Learning from substitutions in a minibinder against a DUF5710 domain-containing protein

The target is a DUF5710 domain-containing protein from Acetobacter pasteurianus, and the binder is a minibinder of 84 residues. Every structure and every binding outcome described here was computed, and none was measured.

Target sequence: MCEKQNLIEQKIIANVLVDNKKILFYLDLFSERCFSTDLHNDIAEIIYKKILSKELADPINLIEDFKRLETLKNNGGTKYIAEILLSIKDDYMNKLDIKYPSIENLKRIYLSVPYNEKDIVKYLGAKWDGYAKIWYVPSNVDPNLFSRWFTITEDKTNKS

Starting binder sequence: MKERFLILLELGNGEADMEIAEAEDFNDELVTRALEFAKKEQDELRKNGEDSKIIVQIYRIKKGKLEIMAIFISEDGDEFKELN

The two are predicted to dock like this:
């Protein structure tokens, strides 16, 4: 329940940050500190004061005010502002007819590839993880092309 | 005349990050800077043994509105791919 309220408030703050005119739909929240947490009220106050000064309250114009805000420093700093902005990412992409990819859909399937077969898997679209020293199938490539290189945890003898 | 851009990261460990950049326009130099920022964050995830997948978004900020300029995805390493 608290997490749902927190997300709703993040979306409200994000919507005003990306379109300041939307503050009119939420004026009491911004002007009277009616968000559920001091963190959100402090962020909202910075936004509200900038708008009252007839200045644009966007992430760039507010970045220095956010950096000075102690409650925000204690809760991730500007990374929390990024989290707020990401809370409405689907709304942006829907307006542009672009479907925002889910980070969970970017999965990686690791392969056991003998050195003399590396050119084959590269041709099929596999990539080399230089840090982990292992080949993998990126999320945009059909993993069924690589079945003979899957790890032993996918035992083919189960297909009876 | 320089414009201002927001680089927004969605990280594989569930975290987010952002950076603000100035450039004459949306160009290859800005994209390179954004991908270098993302690569640095990706390397930190790998160093910590975390999921290092990243989505990178570049927005132009003008008159208080965000205009999406590009989205990139990386599974690992230096191989970012642009989404259309």
């Amino acid at each position: 329940m608290c997490e749902k309220q927190n997300l709703i408030e993040q979306k409200i703050i994000a919507n005003v940050l990306v379109d300041n005119k939307k503050i009119l739909f939420y004026l009491d929240l911004f002007s009277e500190r009616c968000f559920s947490t001091d963190l959100h009220n402090d962020i909202a106050e910075i936004i509200y004061k900038k708008i009252l000064s007839k200045e644009l309250a966007d992430p760039i114009n507010l970045i220095e005010d956010f950096k000075r805000l102690e409650t925000l420093k204690n809760n991730g700093g500007t990374k929390y502002i990024a989290e707020i902005l990401l809370s409405i990412k689907d709304d942006y992409m829907n307006k542009l007819d672009i479907k925002y990819p889910s980070i969970e859909n970017l999965k990686r399937i690791y392969l056991s590839v003998p050195y003399n077969e590396k050119d084959i898997v590269k041709y099929l679209g596999a990539k080399w993880d230089g840090y982990a020293k292992i080949w993998y199938v990126p999320s945009n490539v059909d993993p069924n092309l690589f079945s003979r290189w899957f790890t032993i945890t996918e035992d083919k003898t189960n297909k009876s | 005349m320089k414009e201002r851009f927001l680089i927004l990261l969605e990280l594989g460990n569930g975290e987010a990050d952002m950076e603000i950049a100035e450039a004459e326009d949306f160009n290859d130099e800005l994209v390179t800077r954004a991908l270098e920022f993302a690569k640095k964050e990706q390397d930190e995830l790998r160093k910590n043994g975390e999921d290092s997948k990243i989505i990178v978004q570049i927005y132009r900020i003008k008159k208080g509105k965000l205009e999406i300029m590009a989205i990139f995805i990386s599974e690992d390493g230096d191989e970012f791919k642009e989404l259309n």

The starting design served as the first reference, and the first mutant carried G64D + D76A. Its predicted affinity decreased, so the reference stayed as it was. Gly64 and Asp76 both sit in binder loops. In the reference, Gly64 only grazed the target around Leu56 and Asp58, while Asp76 lay at the edge of the target's Arg108 and Tyr136. The mutant's interface could not be modelled reliably, so its new contacts are unknown. One possible reason for the loss is that Ala76 gave up a negative charge near the positively charged Arg108 of the target.

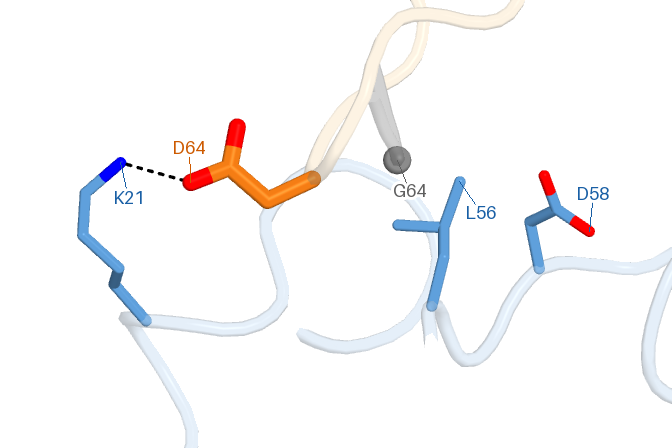
Close-up of G64D, with the old side chain in gray, the new one in orange and the target's Lys21, Leu56 and Asp58 in blue. Throughout, dashed lines are the polar contacts of just the one model drawn; only those that persist from model to model count as bonds in the text.

The next mutant, R46L + L66N, also started from the original design. Its predicted affinity decreased, and neither substitution was kept. Arg46, on the binder's helix, had no steady contact with the target. Leu66, on the fourth strand, packed against the target's Val18 and Tyr92. No dependable pose was obtained for the mutant. Asn66 is polar where leucine had been greasy, which probably suited those two target side chains less well, though the change at position 46 cannot be separated from it.

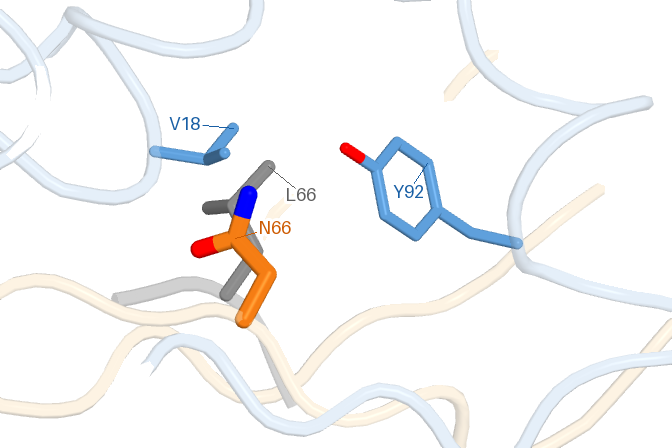
Close-up of L66N beside the target's Val18 and Tyr92.

G64Y + L83Y came next, and this pair was expected to hurt binding; the reference did not change. Gly64, with no side chain, made only slight contact with a target surface that includes Val18, Asp19 and Leu56. Leu83, in a loop near the binder's C-terminus, packed on the target's Pro101. Where the two tyrosines would settle could not be predicted with confidence. Bulk may be the problem, since both new side chains are larger than the ones they replaced, but the pair does not show which substitution mattered more.

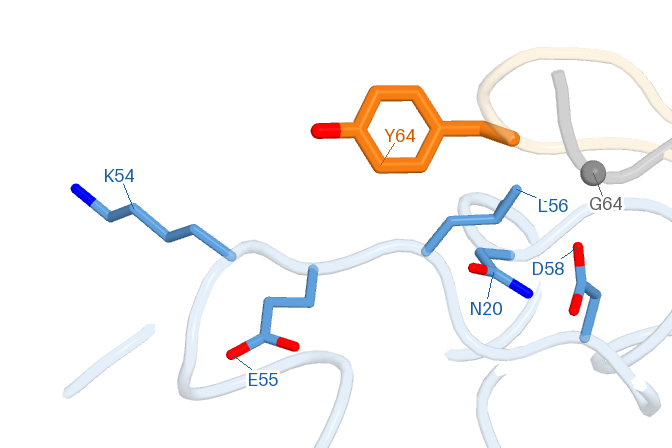
Close-up of G64Y, with the target's Asn20, Lys54, Glu55, Leu56 and Asp58 drawn.

In the mutant G64A + L66T, position 64 received the smallest possible side chain and position 66 a short, partly polar one. Predicted affinity decreased again, and the starting design remained the reference. Leu66 had been packing on the target's Val18 and Tyr92, whereas Gly64 had offered little more than a light touch. The modelled complex was too uncertain to give new contacts. Threonine has less greasy surface than leucine, so weaker packing at position 66 is a plausible cause.

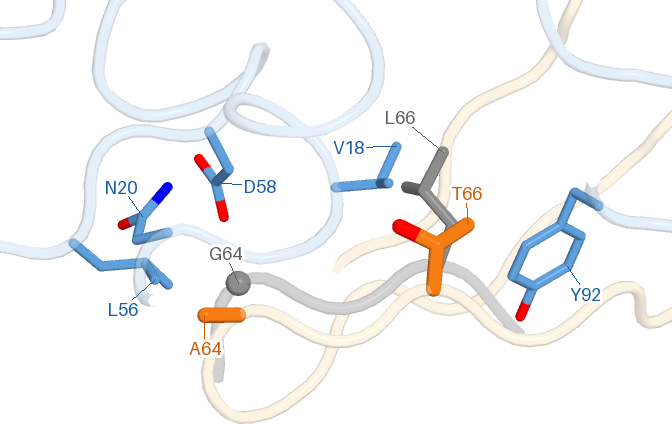
Close-up of G64A + L66T, with the target's Val18, Asn20, Leu56, Asp58 and Tyr92 drawn.

The mutant M18W + E79W placed a tryptophan on the second strand and another in a C-terminal loop. It was predicted to bind less well than the reference, which was retained. Met18 had packed against the target's Thr78, Ile81 and Ala82, on one of its helices; Glu79 had no steady contact. The mutant's placement was not reliable. Tryptophan is greasy, as methionine is, but much larger and more rigid, and it may simply have been too big for the space beside that helix.

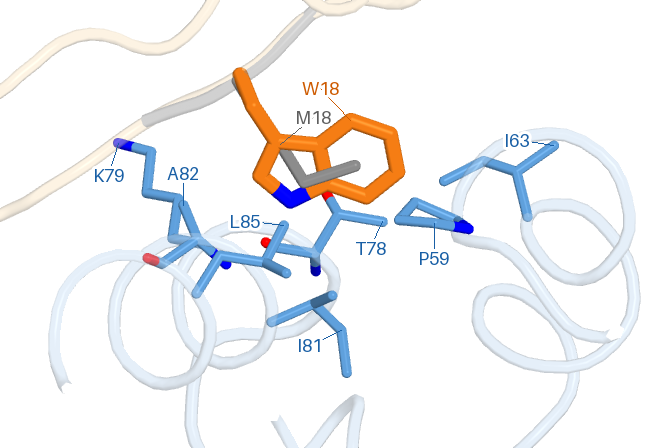
Close-up of M18W, laid onto the pose of the earlier design, with the target's Pro59, Ile63, Thr78, Lys79, Ile81, Ala82 and Leu85 drawn.

A16V + E75V followed, and its predicted affinity decreased; nothing was carried forward. Ala16, on the second strand, packed on the target's Ala82 and Glu83. Glu75, in a loop, did more: it packed on Leu106 and Ser139 of the target, its side chain hydrogen-bonded to Ser139, and its backbone hydrogen-bonded to Arg108. The mutant had no trustworthy pose. Valine cannot form the side-chain hydrogen bonds that glutamate made, which may account for some of the loss, although the extra bulk at position 16 was tested at the same time.

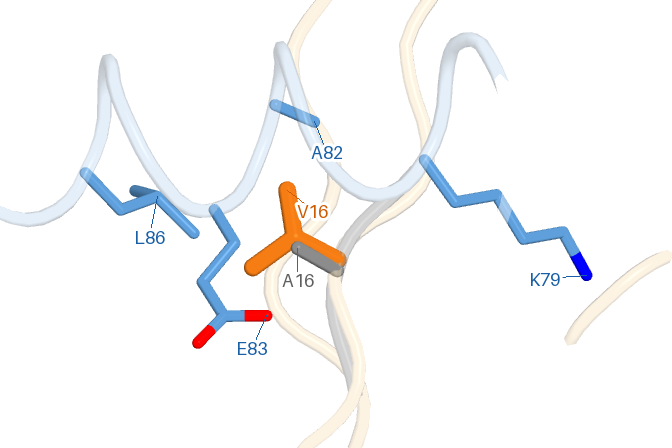
Close-up of A16V, laid onto the pose of the earlier design, with the target's Lys79, Ala82, Glu83 and Leu86 drawn.

The mutant L8A + E10I changed two neighbors on the first strand that face the same target helix. The pair was expected to hurt, and the reference was left alone. Leu8 packed on the target's Ala82 and Leu86. Glu10 formed a salt bridge with the target's Lys89, hydrogen-bonded to Tyr100 and packed on Leu86. The new interface could not be placed with confidence. Alanine offers less greasy surface than leucine, and isoleucine has no charge to pair with Lys89, so either substitution could have contributed.

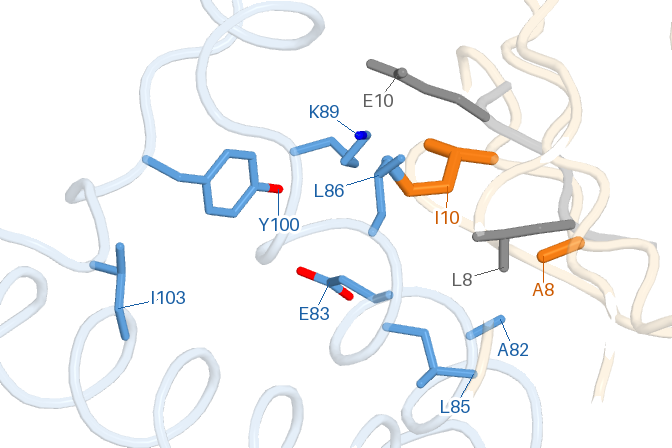
Close-up of L8A + E10I, with the target's Ala82, Glu83, Leu85, Leu86, Lys89, Tyr100 and Ile103 drawn.

With R46P + L66I, predicted affinity decreased and the starting design stayed in place. Arg46 had made no steady contact, and Leu66 had packed on the target's Val18 and Tyr92. No firm pose emerged for the mutant. Isoleucine is as greasy as leucine, so polarity cannot be the explanation here. Proline is known to disturb helices, and position 46 lies on one, but the contacts do not settle which substitution was at fault.

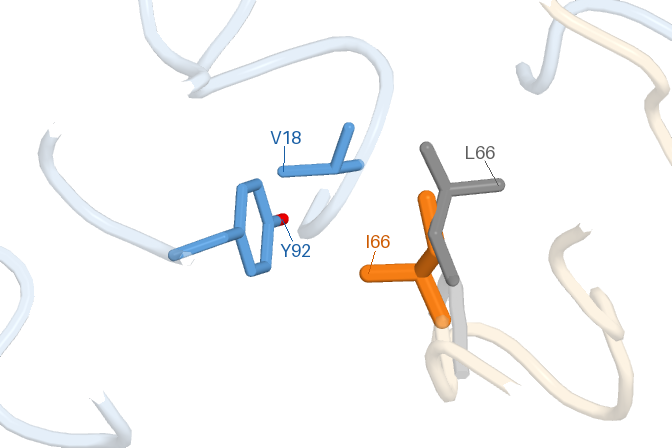
Close-up of L66I beside the target's Val18 and Tyr92.

L11F + E75D was tested next, and its predicted affinity also decreased. The reference was unchanged. Leu11, at the first strand, only brushed the target's Ile103, while Glu75 held the hydrogen bonds and packing around Leu106, Arg108 and Ser139 described earlier. The mutant's contacts could not be assigned. Aspartate keeps the negative charge of glutamate on a shorter side chain, so it may not have reached the target as well; the larger ring at position 11 remains a second possible cause.

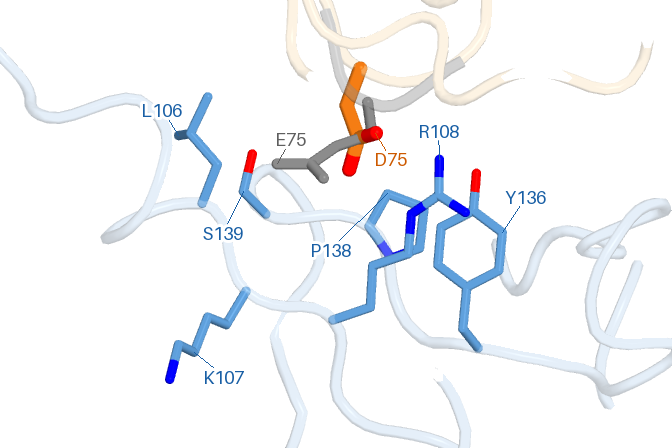
Close-up of E75D, with the target's Leu106, Lys107, Arg108, Tyr136, Pro138 and Ser139 drawn.

The mutant M18L + E67V changed the second and fourth strands. Its predicted affinity increased by a large margin, and both substitutions were carried into a new reference. Leu18 packed on the same three target residues as Met18 had: Thr78, Ile81 and Ala82. Glu67 had no steady contact, and Val67 gained only a light one with the target's Tyr92. Elsewhere, the binder's Leu6 now packed on the target's Ile60 and its Leu66 on Pro59, while Lys53 lost its packing on Leu106. Leucine is evidently compatible with the greasy site at position 18, but these modest changes do not explain so large a gain, nor do they show which substitution produced it.

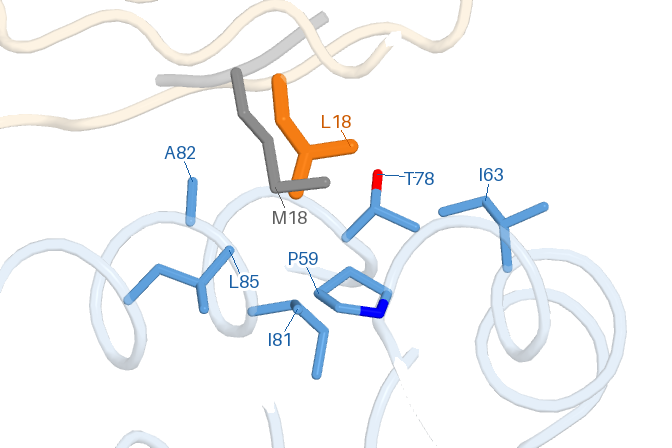
Close-up of M18L, with the target's Pro59, Ile63, Thr78, Ile81, Ala82 and Leu85 drawn.

Built on that new reference, L18H + L66Y sharply decreased predicted affinity, so neither substitution was kept. Leu18 was packing on the target's Thr78, Ile81 and Ala82. Leu66 packed on Val18 and Pro59, and its backbone hydrogen-bonded to Tyr92. The mutant's pose was not dependable. Histidine is more polar than leucine and probably fitted the greasy site less well, while tyrosine brought both a larger ring and a hydroxyl group to position 66.

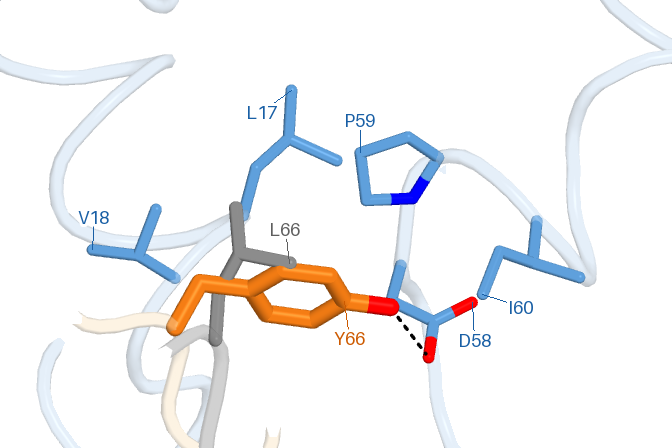
Close-up of L66Y, with the target's Leu17, Val18, Asp58, Pro59 and Ile60 drawn.

I68L + D78N looked mild on paper, yet it was predicted to hurt binding badly, and the reference stood. On the fourth strand, Leu68 still packed on the target's Met93, just as Ile68 had. In the C-terminal loop, neither Asp78 nor Asn78 made steady contact. This time the mutant did have a usable modelled pose, but the listed contacts were the same before and after. They leave the size of the loss unexplained.

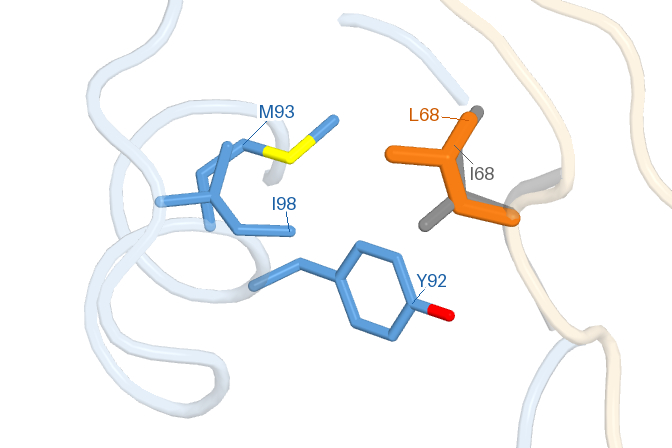
Close-up of I68L, with the old binder laid onto the new pose and the target's Tyr92, Met93 and Ile98 drawn.

For R4I + F5L, on the first strand, predicted affinity decreased and the reference did not move. Arg4 had packed on the target's Ile60 and hydrogen-bonded to its backbone. Ile4 kept the packing but lost the hydrogen bond, and Leu5 touched Ile60 as lightly as Phe5 had. Some contacts were gained elsewhere, including Arg46 of the binder on the target's Tyr131, while Ile55 lost its packing on Pro101. The loss of a positive charge at position 4 may have mattered, though F5L could have contributed.

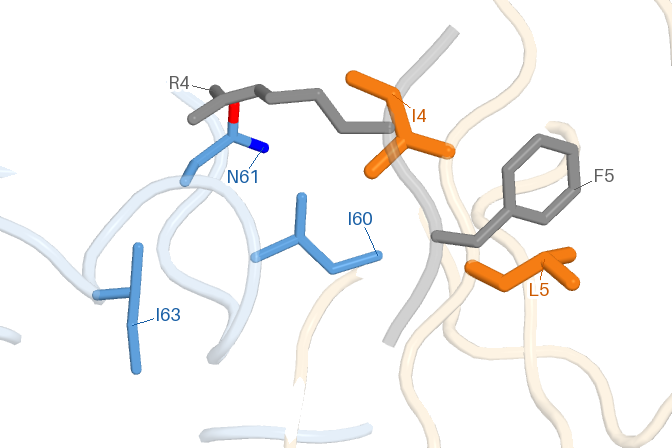
Close-up of R4I + F5L, with the target's Ile60, Asn61 and Ile63 drawn.

The mutant L6F + G64E gave a large decrease in predicted affinity, and neither substitution was retained. Leu6, on the first strand, packed on the target's Ile60; Gly64 barely met Leu56. No reliable pose was available to show where Phe6 or Glu64 would go. Phenylalanine is greasy like leucine but bulkier, so crowding near Ile60 is possible. The pair alone cannot say whether the new charge at position 64 also did harm.

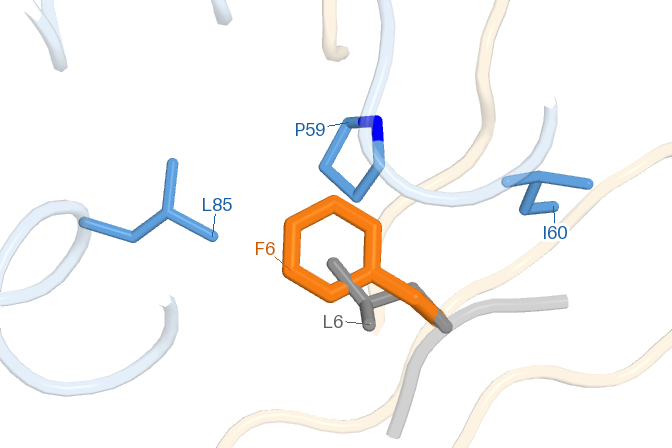
Close-up of L6F, with the target's Pro59, Ile60 and Leu85 drawn.

K65S + I68N altered two residues on the fourth strand, and predicted affinity fell steeply. The reference was kept. Lys65 had made slight contact with the target's Val18, and Ile68 had packed on Met93. The mutant could not be positioned with confidence. Asparagine is polar where isoleucine had been greasy, a likely poor match for Met93, but K65S also removed a positive charge, and the two effects were not separated.

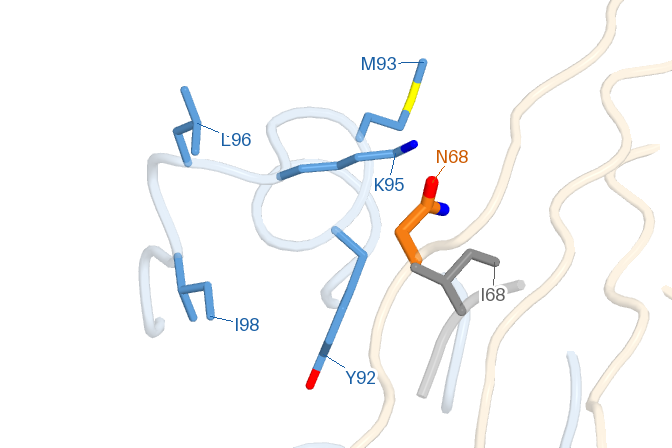
Close-up of I68N, with the target's Tyr92, Met93, Lys95, Leu96 and Ile98 drawn.

R4K + G64E joined a conservative change on the first strand to a new acid in the loop. Predicted affinity increased, and both substitutions entered the reference. Lys4 still packed on the target's Ile60, but the hydrogen bond Arg4 had made to that residue's backbone was gone. It therefore does not appear essential, whereas the positive charge was preserved. Glu64 touched Leu56 as slightly as Gly64 had. Elsewhere, Leu18 gained packing on the target's Ile63, and Gln57 lost its packing on Tyr100. Glu64 had also been part of the failed L6F pair, so it is tolerated in at least one setting, but the source of the gain remains unclear.

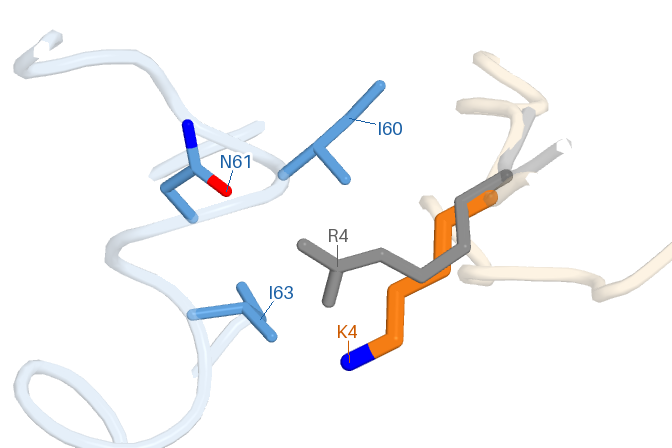
Close-up of R4K, with the target's Ile60, Asn61 and Ile63 drawn.

Against this updated reference, F5L + E10T caused a large decrease in predicted affinity and was not carried forward. Leu5 kept the faint contact with the target's Ile60 that Phe5 had. Glu10 had packed on Leu86, Lys89, Tyr100 and Ile103, with a salt bridge to Lys89 and a hydrogen bond to Tyr100; Thr10 only skimmed Leu86 and Lys89. The modelled pose shifted as well, and Leu18 lost its packing on Ile63. Threonine is short and uncharged, so it could not replace the salt bridge, the likeliest contributor to the loss.

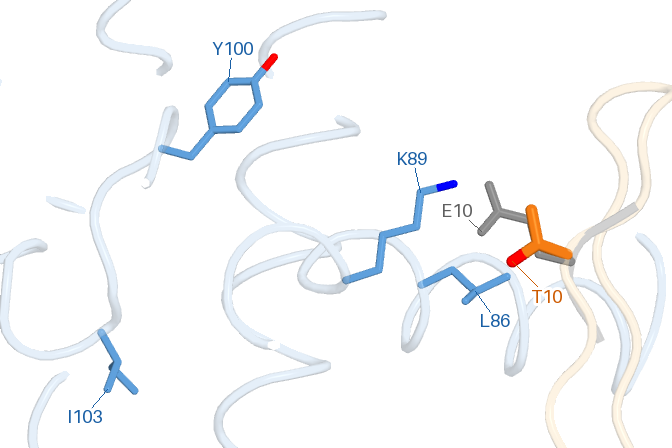
Close-up of E10T, with the target's Leu86, Lys89, Tyr100 and Ile103 drawn.

I55E + I61T changed two greasy residues on the third strand. The mutant was expected to bind less well, and the reference held. Ile55 had packed on the target's Tyr100, Pro101 and Ile103; Glu55 instead formed a salt bridge with Lys89. Ile61 had packed on Leu56, Asp58 and Ile60; Thr61 kept only Leu56 and added a hydrogen bond to Asp58. The pose shifted, and Leu18 again lost Ile63. The new polar contacts apparently did not repay the greasy packing that was given up.

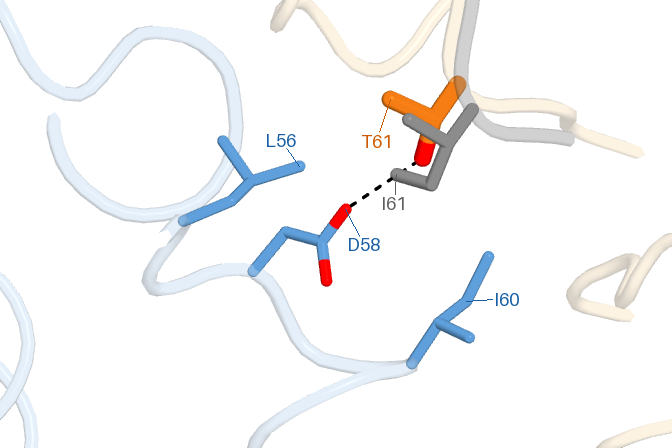
Close-up of I61T, with the target's Leu56, Asp58 and Ile60 drawn.

The best design overall was therefore the starting binder with R4K, M18L, G64E and E67V, and its predicted affinity was far higher than that of the starting design.

Final binder sequence: MKEKFLILLELGNGEADLEIAEAEDFNDELVTRALEFAKKEQDELRKNGEDSKIIVQIYRIKKEKLVIMAIFISEDGDEFKELN

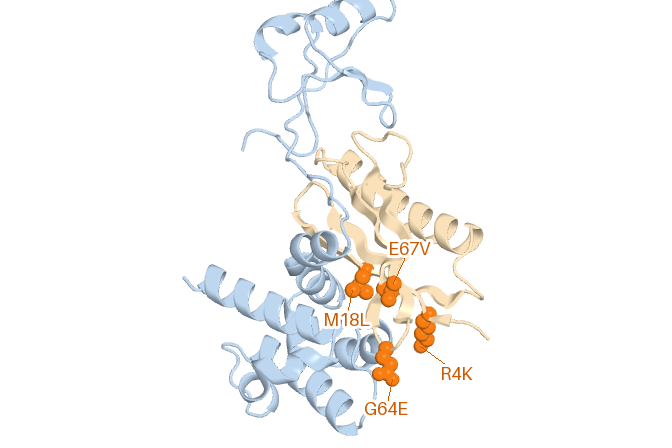
The whole final complex, with the target in pale blue, the binder in pale orange and the side chains that differ from the start as orange spheres.

Taken together, the predictions favor a binder that lays a greasy face along this target and frames it with a few well-placed charges. Leu8 and Leu18 of the binder pack along the target helix containing Thr78, Ile81, Ala82 and Leu86. At position 18, leucine appeared in a much improved mutant, while tryptophan and histidine appeared only in weaker ones, which favors a medium-sized, greasy side chain. Leu6, Ile20 and Ile61 gather around the target's Ile60, and Ile55 covers Tyr100, Pro101 and Ile103.

Leu66 and Ile68 meet the target's Val18, Tyr92 and Met93. Asparagine, threonine, isoleucine and tyrosine at position 66 all came in losing pairs, as did leucine and asparagine at position 68. The predictions favor leaving both residues alone, although no substitution there was tested by itself.

Among the charged positions, Glu10 stands out for its salt bridge with the target's Lys89 and its hydrogen bond to Tyr100; both uncharged replacements belonged to weaker mutants. Glu75 seems to need both its charge and its length, since valine and aspartate each came with a loss. At position 4, lysine was accepted and isoleucine was not, which hints that a positive charge helps near Ile60. Position 64 is less clear: aspartate, tyrosine and alanine appeared only in losing pairs, and glutamate in one losing and one winning pair.

What the predictions advise against is polar or undersized side chains in the greasy patches, oversized rings where leucine or methionine already fits, and the loss of the acid that faces Lys89. Because every mutant carried two substitutions, these lessons are best treated as leads to be tested one residue at a time.